# Recognition of a cyanobacterial antitoxin by a minibinder

A surface that mixes charged and nonpolar groups poses a problem of desolvation. Covering its hydrocarbon releases water favorably, but covering a neighboring charge is costly unless a new partner replaces the water. The site considered here, on an antitoxin from Cyanophyceae, is such a surface, with carboxylates and an arginine among aliphatic and aromatic side chains, mostly on helices and loops. The binder is a helical miniprotein of 64 residues.

The target sequence, which may be one domain of the protein: MGENRVTTIAGEGFFRLTVEDFRENAMEIMKRVMFQGDRILLQEAGEDVGAIVPEAEFHKLDYLMAEIKPSQFMPDEEAYYEDEGAIHCIYPDEFLDDLENILADVNEFDELFGLLPTKEMGEDVDIFISAAIVMSVDRFWVPDYVMAERQAMVGESV

The starting binder: MNVEYQVMKLASFLKYKGVTDDYDFVKEKVYEIEEKNGLDSQEGRVYFWIDIMRLAEALLEAAQ

In silico complex, binder last:
């Protein structure tokens, strides 16, 4: 697999791979994200075009920002809005069948998609709760910038 | 980055939360954030999102 591990300021590494390489081993890669905590940046033609991160990464953003839960940015015009906020959740096969369109929505509109696990992925998985998030490259980098900002503030205050 | 789309989404969210129905106010604030950060670099686009989140939280708190 043509993956490159990179370590960030936030202390979590990620793997960068092409959309083509992702398709060839997609189920195993999604399981790594959902259950192993891997963070994935997808490339097309040498450009980062989307990210797949553990569901906990989404909550990490809330924790690091402290003031904003993701649900507070979800538009209420969508039929799927809920009290915790609505993220459009899809199964792995739906993601793979519409991969190019989903990545285009992510990049152009900064949409979020939740990836639901399936029974094939494990005996005790909850197929109604997303285990990974598909997001824009820009959103992917938010925790690193927030953490770097916090480190700078601590250094100045001490 | 589609800035007009982000204005529409934020304005719809704030209207739903009962914070404001002033679309032009929200548009002005989002474009101020765009001008501050610039969208030609990844860093600018990342800080655009950070500032949007901070704006929404500040407005929600002020409405309470």
């Amino acid at each position: 697999m043509g993956e490159n591990r990179v370590t960030t300021i936030a202390g979590e590494g990620f793997f960068r791979l092409t959309v083509e390489d992702f398709r060839e081993n997609a189920m195993e890669i999604m399981k790594r994200v959902m259950f192993q905590g891997d963070r994935i940046l997808l490339q097309e033609a040498g450009e980062d075009v989307g990210a797949i991160v553990p569901e906990a990464e989404f909550h990490k953003l809330d924790y690091l920002m402290a003031e904003i839960k993701p649900s507070q940015f979800m538009p209420d015009e969508e039929a799927y809005y809920e009290d915790e906020g609505a993220i459009h959740c899809i199964y792995p096969d739906e993601f793979l069948d519409d991969l190019e369109n989903i990545l285009a929505d992510v990049n152009e509109f900064d949409e979020l998609f939740g990836l639901l696990p399936t029974k094939e992925m494990g005996e005790d998985v909850d197929i109604f709760i997303s285990a990974a998030i598909v997001m824009s490259v820009d959103r992917f980098w938010v925790p690193d910038y927030v953490m770097a900002e916090r480190q700078a503030m601590v250094g100045e205050s001490v | 980055m589609n800035v007009e789309y982000q204005v529409m989404k934020l304005a719809s969210f704030l209207k739903y939360k009962g914070v404001t129905d002033d679309y032009d106010f929200v548009k002005e604030k989002v474009y101020e954030i765009e001008e501050k950060n610039g969208l030609d670099s990844q860093e600018g686009r990342v800080y655009f999102w950070i500032d949007i989140m901070r704006l929404a939280e500040a407005l929600l708190e002020a409405a309470q």

Every structure and every effect on binding below is a computed estimate, presumably reasonable but never measured. The starting binder, which is the first running best, has no reliably predicted position on the target.

1. The predicted outcome of Y16I with Y47I is a loss of binding to the target. Binder Tyr16 lies in the first helix and Tyr47 in the third, and each exchanges an aromatic ring and a hydroxyl for a branched hydrocarbon. Neither this design nor its parent can be placed with confidence, so the loss cannot be traced to a contact. Both tyrosines stay.

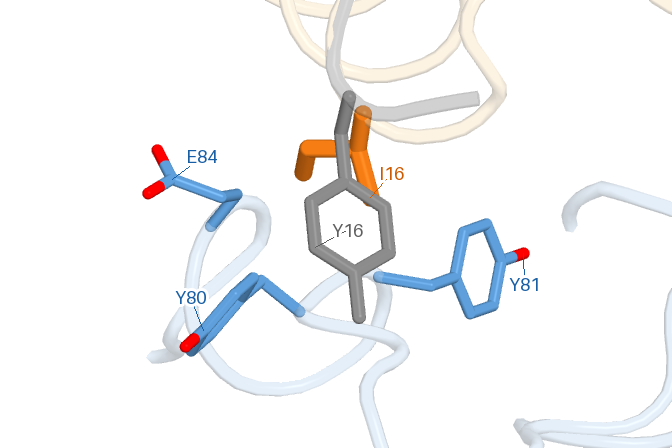
Y16I near target Tyr80, Tyr81 and Glu84, with the old binder laid onto the new pose, the old side chain in gray, the new one in orange and target residues in blue. In every panel, a dashed line is a polar contact in that particular model; the text counts only contacts that most of the models share.

2. The complex formed by the target and the binder bearing M1E and Y47F is predicted to be looser than with the running best. One edit puts a carboxylate in the binder's N-terminal loop, and the other keeps the ring at position 47 but removes its hydroxyl. An added negative charge may be unwelcome near an acidic target, but the binding geometry remains uncertain and either edit could be responsible.

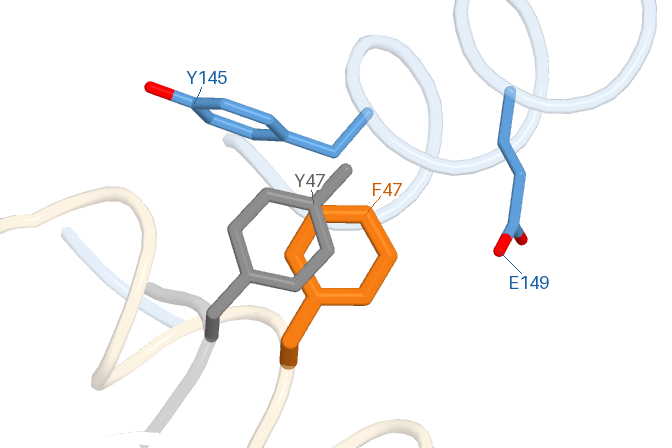
Y47F, shown with target Tyr145 and Glu149.

3. The variant with V46K and I50L is expected to bind the target worse, and is dropped. Both positions lie in the binder's third helix, about a turn apart. Lysine replaces a compact nonpolar group with a long charged one, while leucine only moves the branch point of isoleucine. With no dependable pose before or after, contacts offer no explanation.

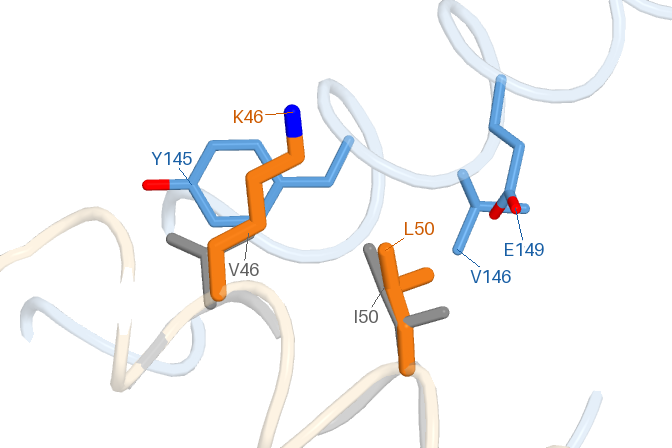
I50L and V46K near target Tyr145, Val146 and Glu149, with the old binder superposed on the new pose.

4. With R45K and R54Q, computed affinity for the target worsens. The binder's third helix gives up both guanidinium groups, keeping a positive charge at position 45 and losing it at 54. Guanidinium can donate paired hydrogen bonds to a carboxylate, which might matter against this target, although the model again settles on no arrangement that would show it. The arginines are retained.

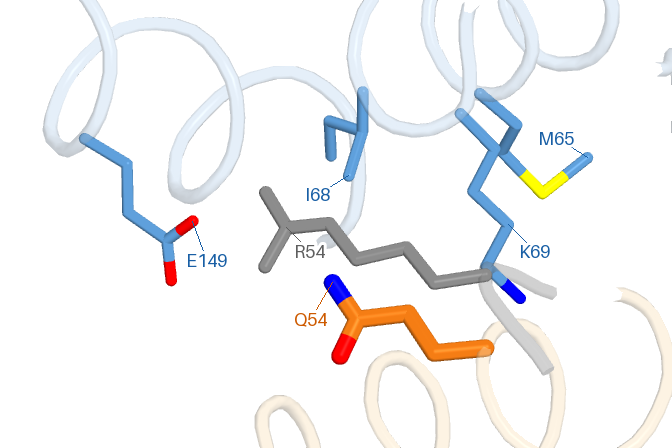
R54Q, shown with target Met65, Ile68, Lys69 and Glu149.

5. When M1R and Y5W are applied, the predicted strength of binding persists about unchanged. The binder does now take a defined position. Its Arg1 forms a salt bridge with target Asp138 and a hydrogen bond to the backbone of target Asn107. Its Trp5, in the first helix, lies against target Phe109 and Glu111 and hydrogen-bonds to the latter. These pairings are chemically sensible, yet they bring no net advantage, and the starting binder remains the running best.

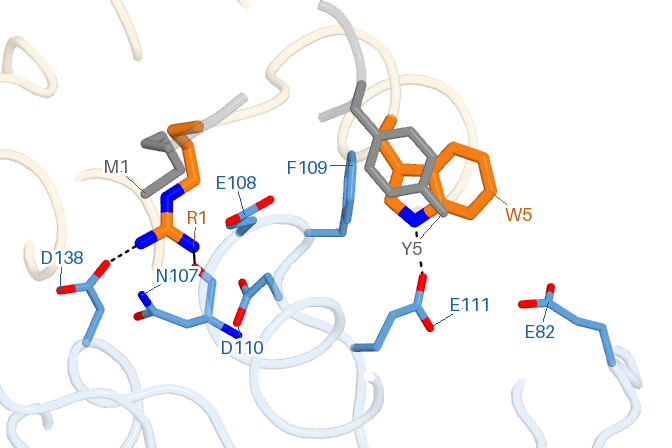
Y5W and M1R, shown with target residues including Asn107, Phe109, Glu111 and Asp138.

6. Modelled affinity after Y16N and M53W stands about level with that of the running best. This design also has a defined pose, in which binder Trp53, in the third helix, rests on target Leu61 and Met65, while binder Asn16 only grazes target Glu84. An indole is a reasonable partner for those nonpolar side chains, but any benefit is either small or offset by the other edit. Neither is carried forward.

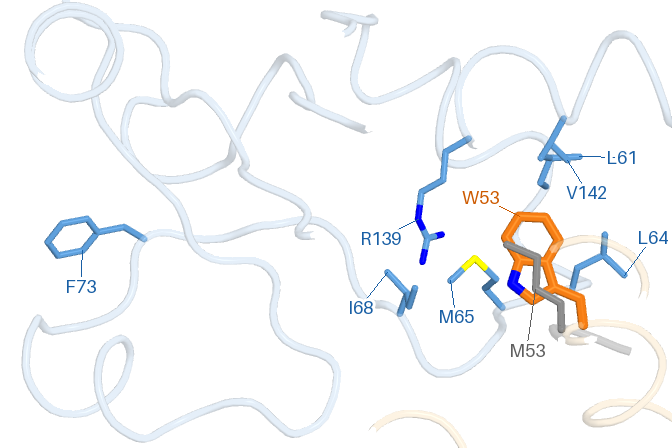
M53W among target residues including Leu61, Leu64, Met65 and Ile68.

7. The computed outcome of S12D with Y16K is no real change in binding to the target. Both edits fall in the binder's first helix. In the pose that emerges, Lys16 pairs with target Glu84, and Asp12 finds no lasting partner on the target. A salt bridge often returns little more than the cost of dehydrating its charges, which may be the case here. The running best is unchanged.

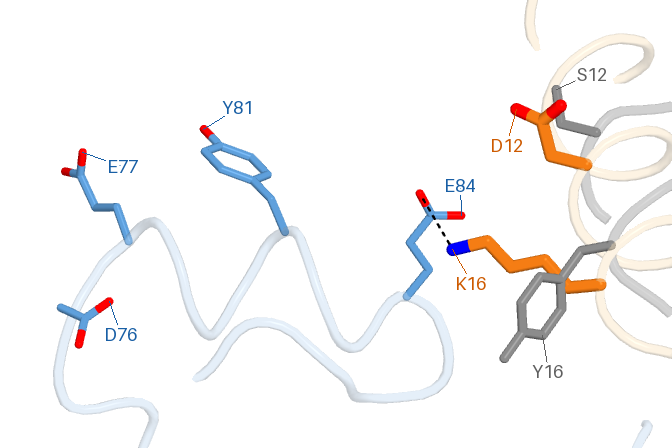
Y16K and S12D, shown with target Asp76, Glu77, Tyr81 and Glu84.

8. The binder bearing V46E and I50V is expected to form a looser complex than the running best. Position 46 acquires a carboxylate, position 50 loses a methyl group, and the binder's placement is unresolved. Designs with either sign of charge at position 46 have now fared worse, which suggests a preference for a nonpolar side chain. Each also alters Ile50, however, so the inference is tentative.

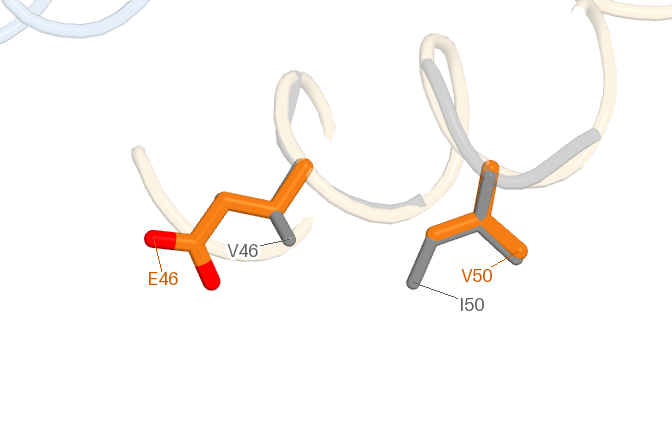
V46E and I50V, with the old binder laid onto the new pose and no target residue close enough to draw.

9. The variant with S12N and R45K is predicted to bind worse, and is set aside. An amide replaces the hydroxyl of binder Ser12, and an ammonium group replaces the guanidinium of Arg45. No trustworthy pose is available to interpret. R45K is shared with design 4, hinting that charge alone is insufficient at this position, though the edit appears alone in neither.

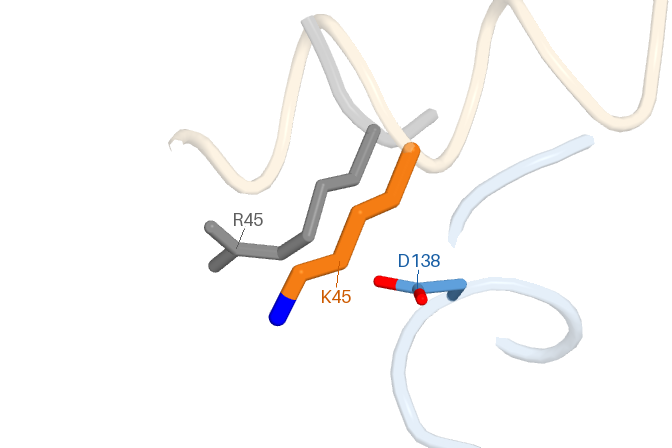
R45K, shown with target Asp138.

10. With Q42R and I52Q, computed affinity for the target improves. The binder now adopts a defined pose, with Arg42, early in its third helix, lying against target Trp141. Arginine suits an indole neighbor because it offers both a hydrocarbon stem and a flat cation. Binder Gln52 makes no persistent contact with the target, so any effect of removing the isoleucine is presumably indirect. The contributions cannot be separated, and both edits pass into the new running best.

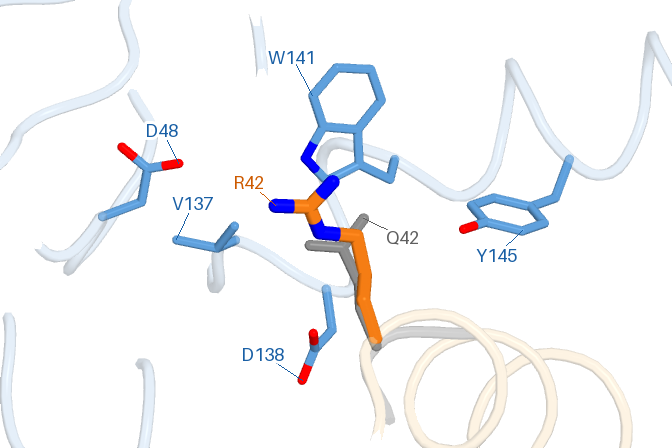
Q42R, shown with target Asp48, Val137, Asp138, Trp141 and Tyr145.

11. When Y47R and R54Y are applied, binding is expected to weaken. In the running best, binder Tyr47 leans on target Tyr145, and binder Arg54 forms a salt bridge with target Glu149. After the exchange, Arg47 takes over that bridge, but Tyr54 only brushes Glu149 and does not replace the aromatic contact. Elsewhere the binder gains contacts with target Val137, Trp141 and Asp110, while its Ile50 parts from target Val142. Preserving the ion pair apparently fails to make up for the lost packing, and the exchange is discarded.

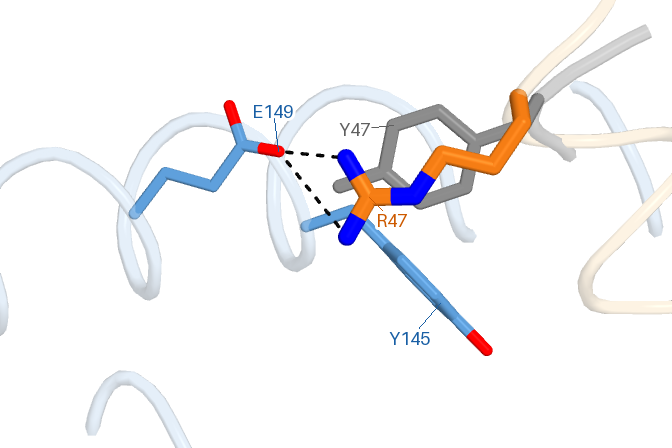
Y47R, shown with target Tyr145 and Glu149.

12. Predicted affinity after Y5F and Y47T stands far below that of the running best. Binder Tyr5 ordinarily lies against target Phe109 and Glu111 and hydrogen-bonds to Glu111. Phenylalanine keeps the ring but has no hydroxyl to donate, and threonine at position 47 offers target Tyr145 much less surface than tyrosine does. The model can no longer place the binder reliably, perhaps because the first and third helices are compromised together. Both tyrosines stay.

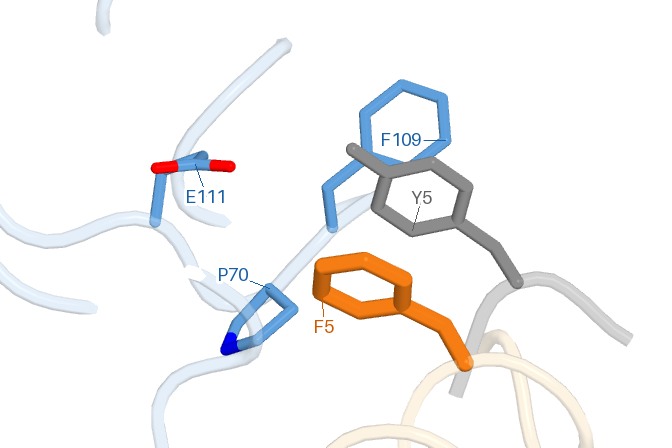
Y5F, shown with target Pro70, Phe109 and Glu111.

13. The modelled outcome of M1Y with W49R is a loss of binding. Binder Tyr1 skims the same target residues as Met1. The larger change is in the third helix, where Trp49 contacts target Met65, Arg139 and Val142 and hydrogen-bonds to Asp110. Arg49 forms a salt bridge with Asp110, but gives up Met65 and brings its charge close to that of Arg139. The binder shifts, and its Glu57 meets target Lys69. Repulsion between the arginines plausibly outweighs the new ion pair, and neither edit is kept.

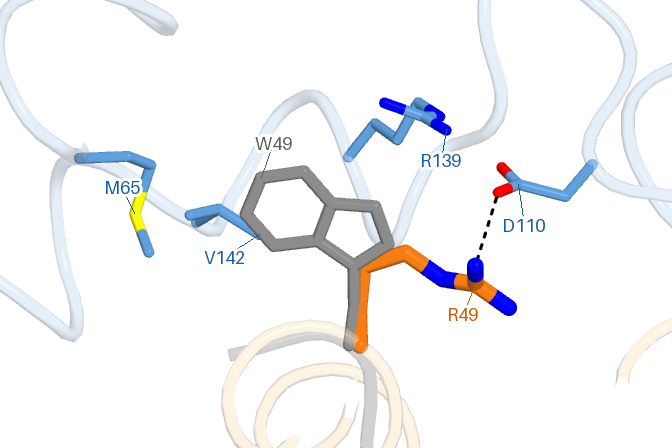
W49R, shown with target Met65, Asp110, Arg139 and Val142.

14. The complex formed by the target and the binder bearing S12D and W49L is predicted to be far tighter than with the running best. Leu49 gives up the tryptophan's hydrogen bond and its contact with target Met65, and fits against target Asp110, Asp138, Arg139 and Val142. Binder Lys9 now forms a salt bridge with Asp110 and no longer sits near the like charge of Arg139. Binder Val46 gains contact with target Trp141, and Ile50 with target Val146. A smaller, neutral residue at position 49 may let the helix seat more closely while leaving Asp110 free for the lysine. Asp12, like the serine before it, has no steady target contact, but it could help orient Lys9, so the gain belongs to the pair. This design becomes the running best.

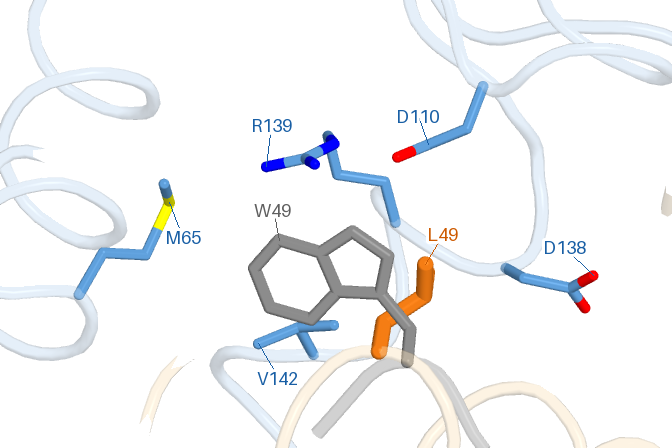
W49L, shown with target Met65, Asp110, Asp138, Arg139 and Val142.

15. The variant with V46P and Y47K is computed to bind far worse, and is dropped. Binder Val46 nests among target Asp138, Trp141, Val142 and Tyr145, of which Pro46 retains only Asp138 and Tyr145. Lys47 still lies along Tyr145, though without a ring. The pose moves, and binder Arg42 leaves Trp141. Proline lacks the amide hydrogen used in helical hydrogen bonding, so distortion of the third helix may compound the loss of side-chain fit.

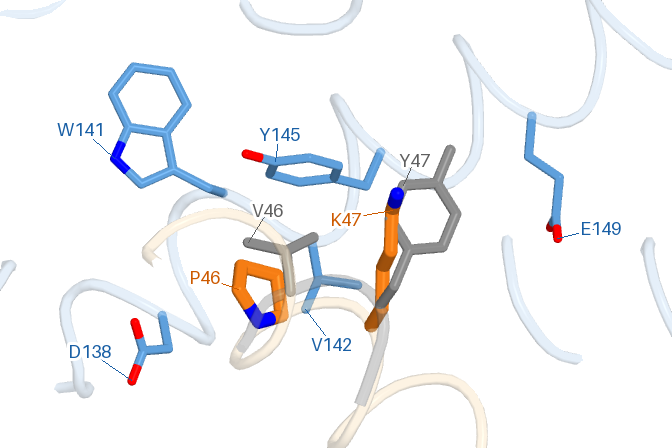
V46P and Y47K, shown with target Asp138, Trp141, Val142, Tyr145 and Glu149.

16. With R45L and R54L, predicted affinity worsens greatly. In the running best, binder Arg45 lies against target Asp138 and pairs with its charge, while Arg54 pairs with target Glu149. These bridges flank the nonpolar contacts of the third helix. Leucine can form neither, and the binder loses its defined position. The ion pairs plausibly hold the helix in register, although their separate contributions are unknown. Both arginines remain.

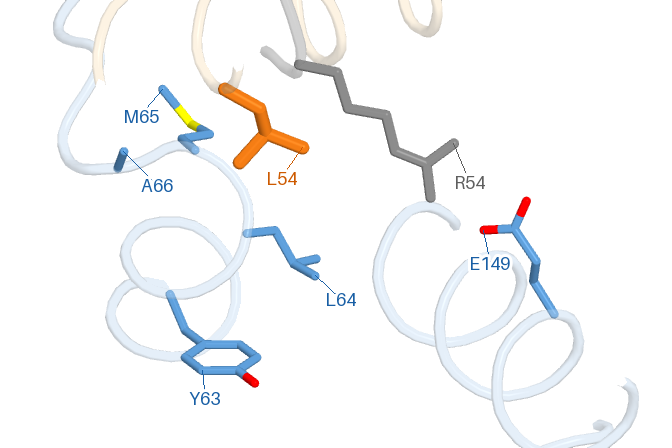
R54L near target Tyr63, Leu64, Met65, Ala66 and Glu149, with the variant laid onto the earlier design's pose.

17. When M1D and Y47I are applied, binding is expected to weaken sharply. Binder Met1 makes only glancing contact with target Asn107, Glu108, Asp110 and Asp138, and Asp1 loses even that, possibly through repulsion by the carboxylates. Ile47 fails to maintain the tyrosine's contact with target Tyr145, and the binder shifts. Either change could contribute, and neither is adopted.

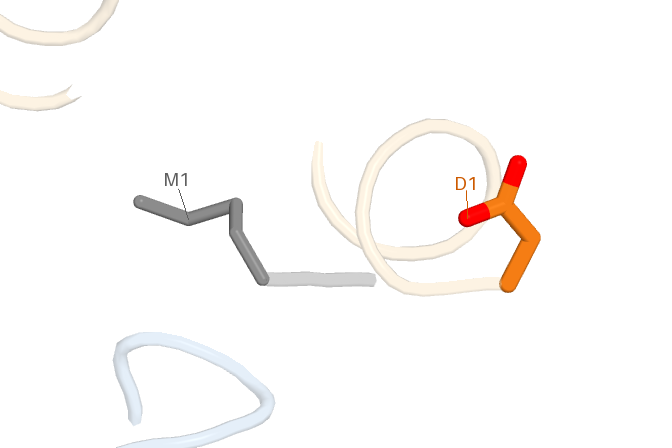
M1D, with the old binder superposed on the new pose and no target residue within drawing distance.

The best design overall is design 14, which carries S12D, Q42R, W49L and I52Q. It is predicted to bind far better than the starting binder, through a confidently modelled interface.

Its sequence: MNVEYQVMKLADFLKYKGVTDDYDFVKEKVYEIEEKNGLDSREGRVYFLIDQMRLAEALLEAAQ

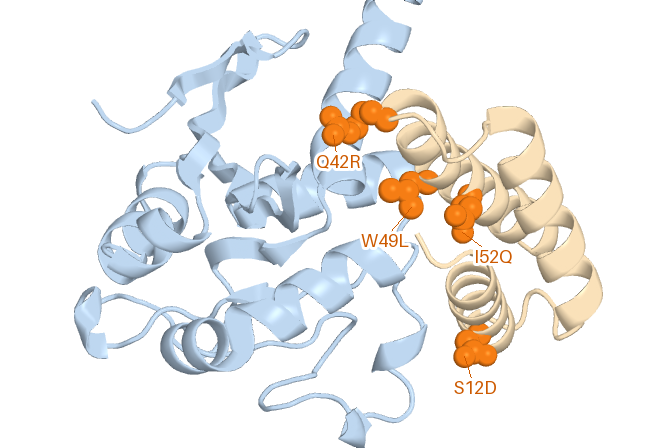
The whole final complex, with the target in pale blue, the binder in pale orange and the side chains that differ from the start as orange spheres.

The predictions favor a third helix with a nonpolar center bounded by arginines. Binder Val46, Leu49 and Ile50 supply modest aliphatic side chains around target Val142, and Met53 meets target Met65. Binder Tyr47, with Glu43, covers target Tyr145, and every design that replaces this tyrosine fares worse, though always alongside another edit. At one end, binder Arg42 and Arg45 pair with target Asp138, with Arg42 also resting on Trp141. At the other, Arg54 pairs with target Glu149.

For the target loop around Asp110, the predictions favor hydrogen-bond donors. Binder Tyr5 offers a ring to target Phe109 and a hydrogen bond to Glu111, Lys9 supplies a countercharge for Asp110, and binder Asn2, Gln6 and Lys9 engage the target backbone.

Because the edits come in pairs, the cautions are inferences. The predictions disfavor an acid at binder position 1, charge or proline at 46, and loss of the tyrosines at 5 and 47 or the arginines at 45 and 54. At position 49, where target Asp110 and Arg139 present opposite charges side by side, they favor a medium-sized neutral side chain over a bulky ring or a cation.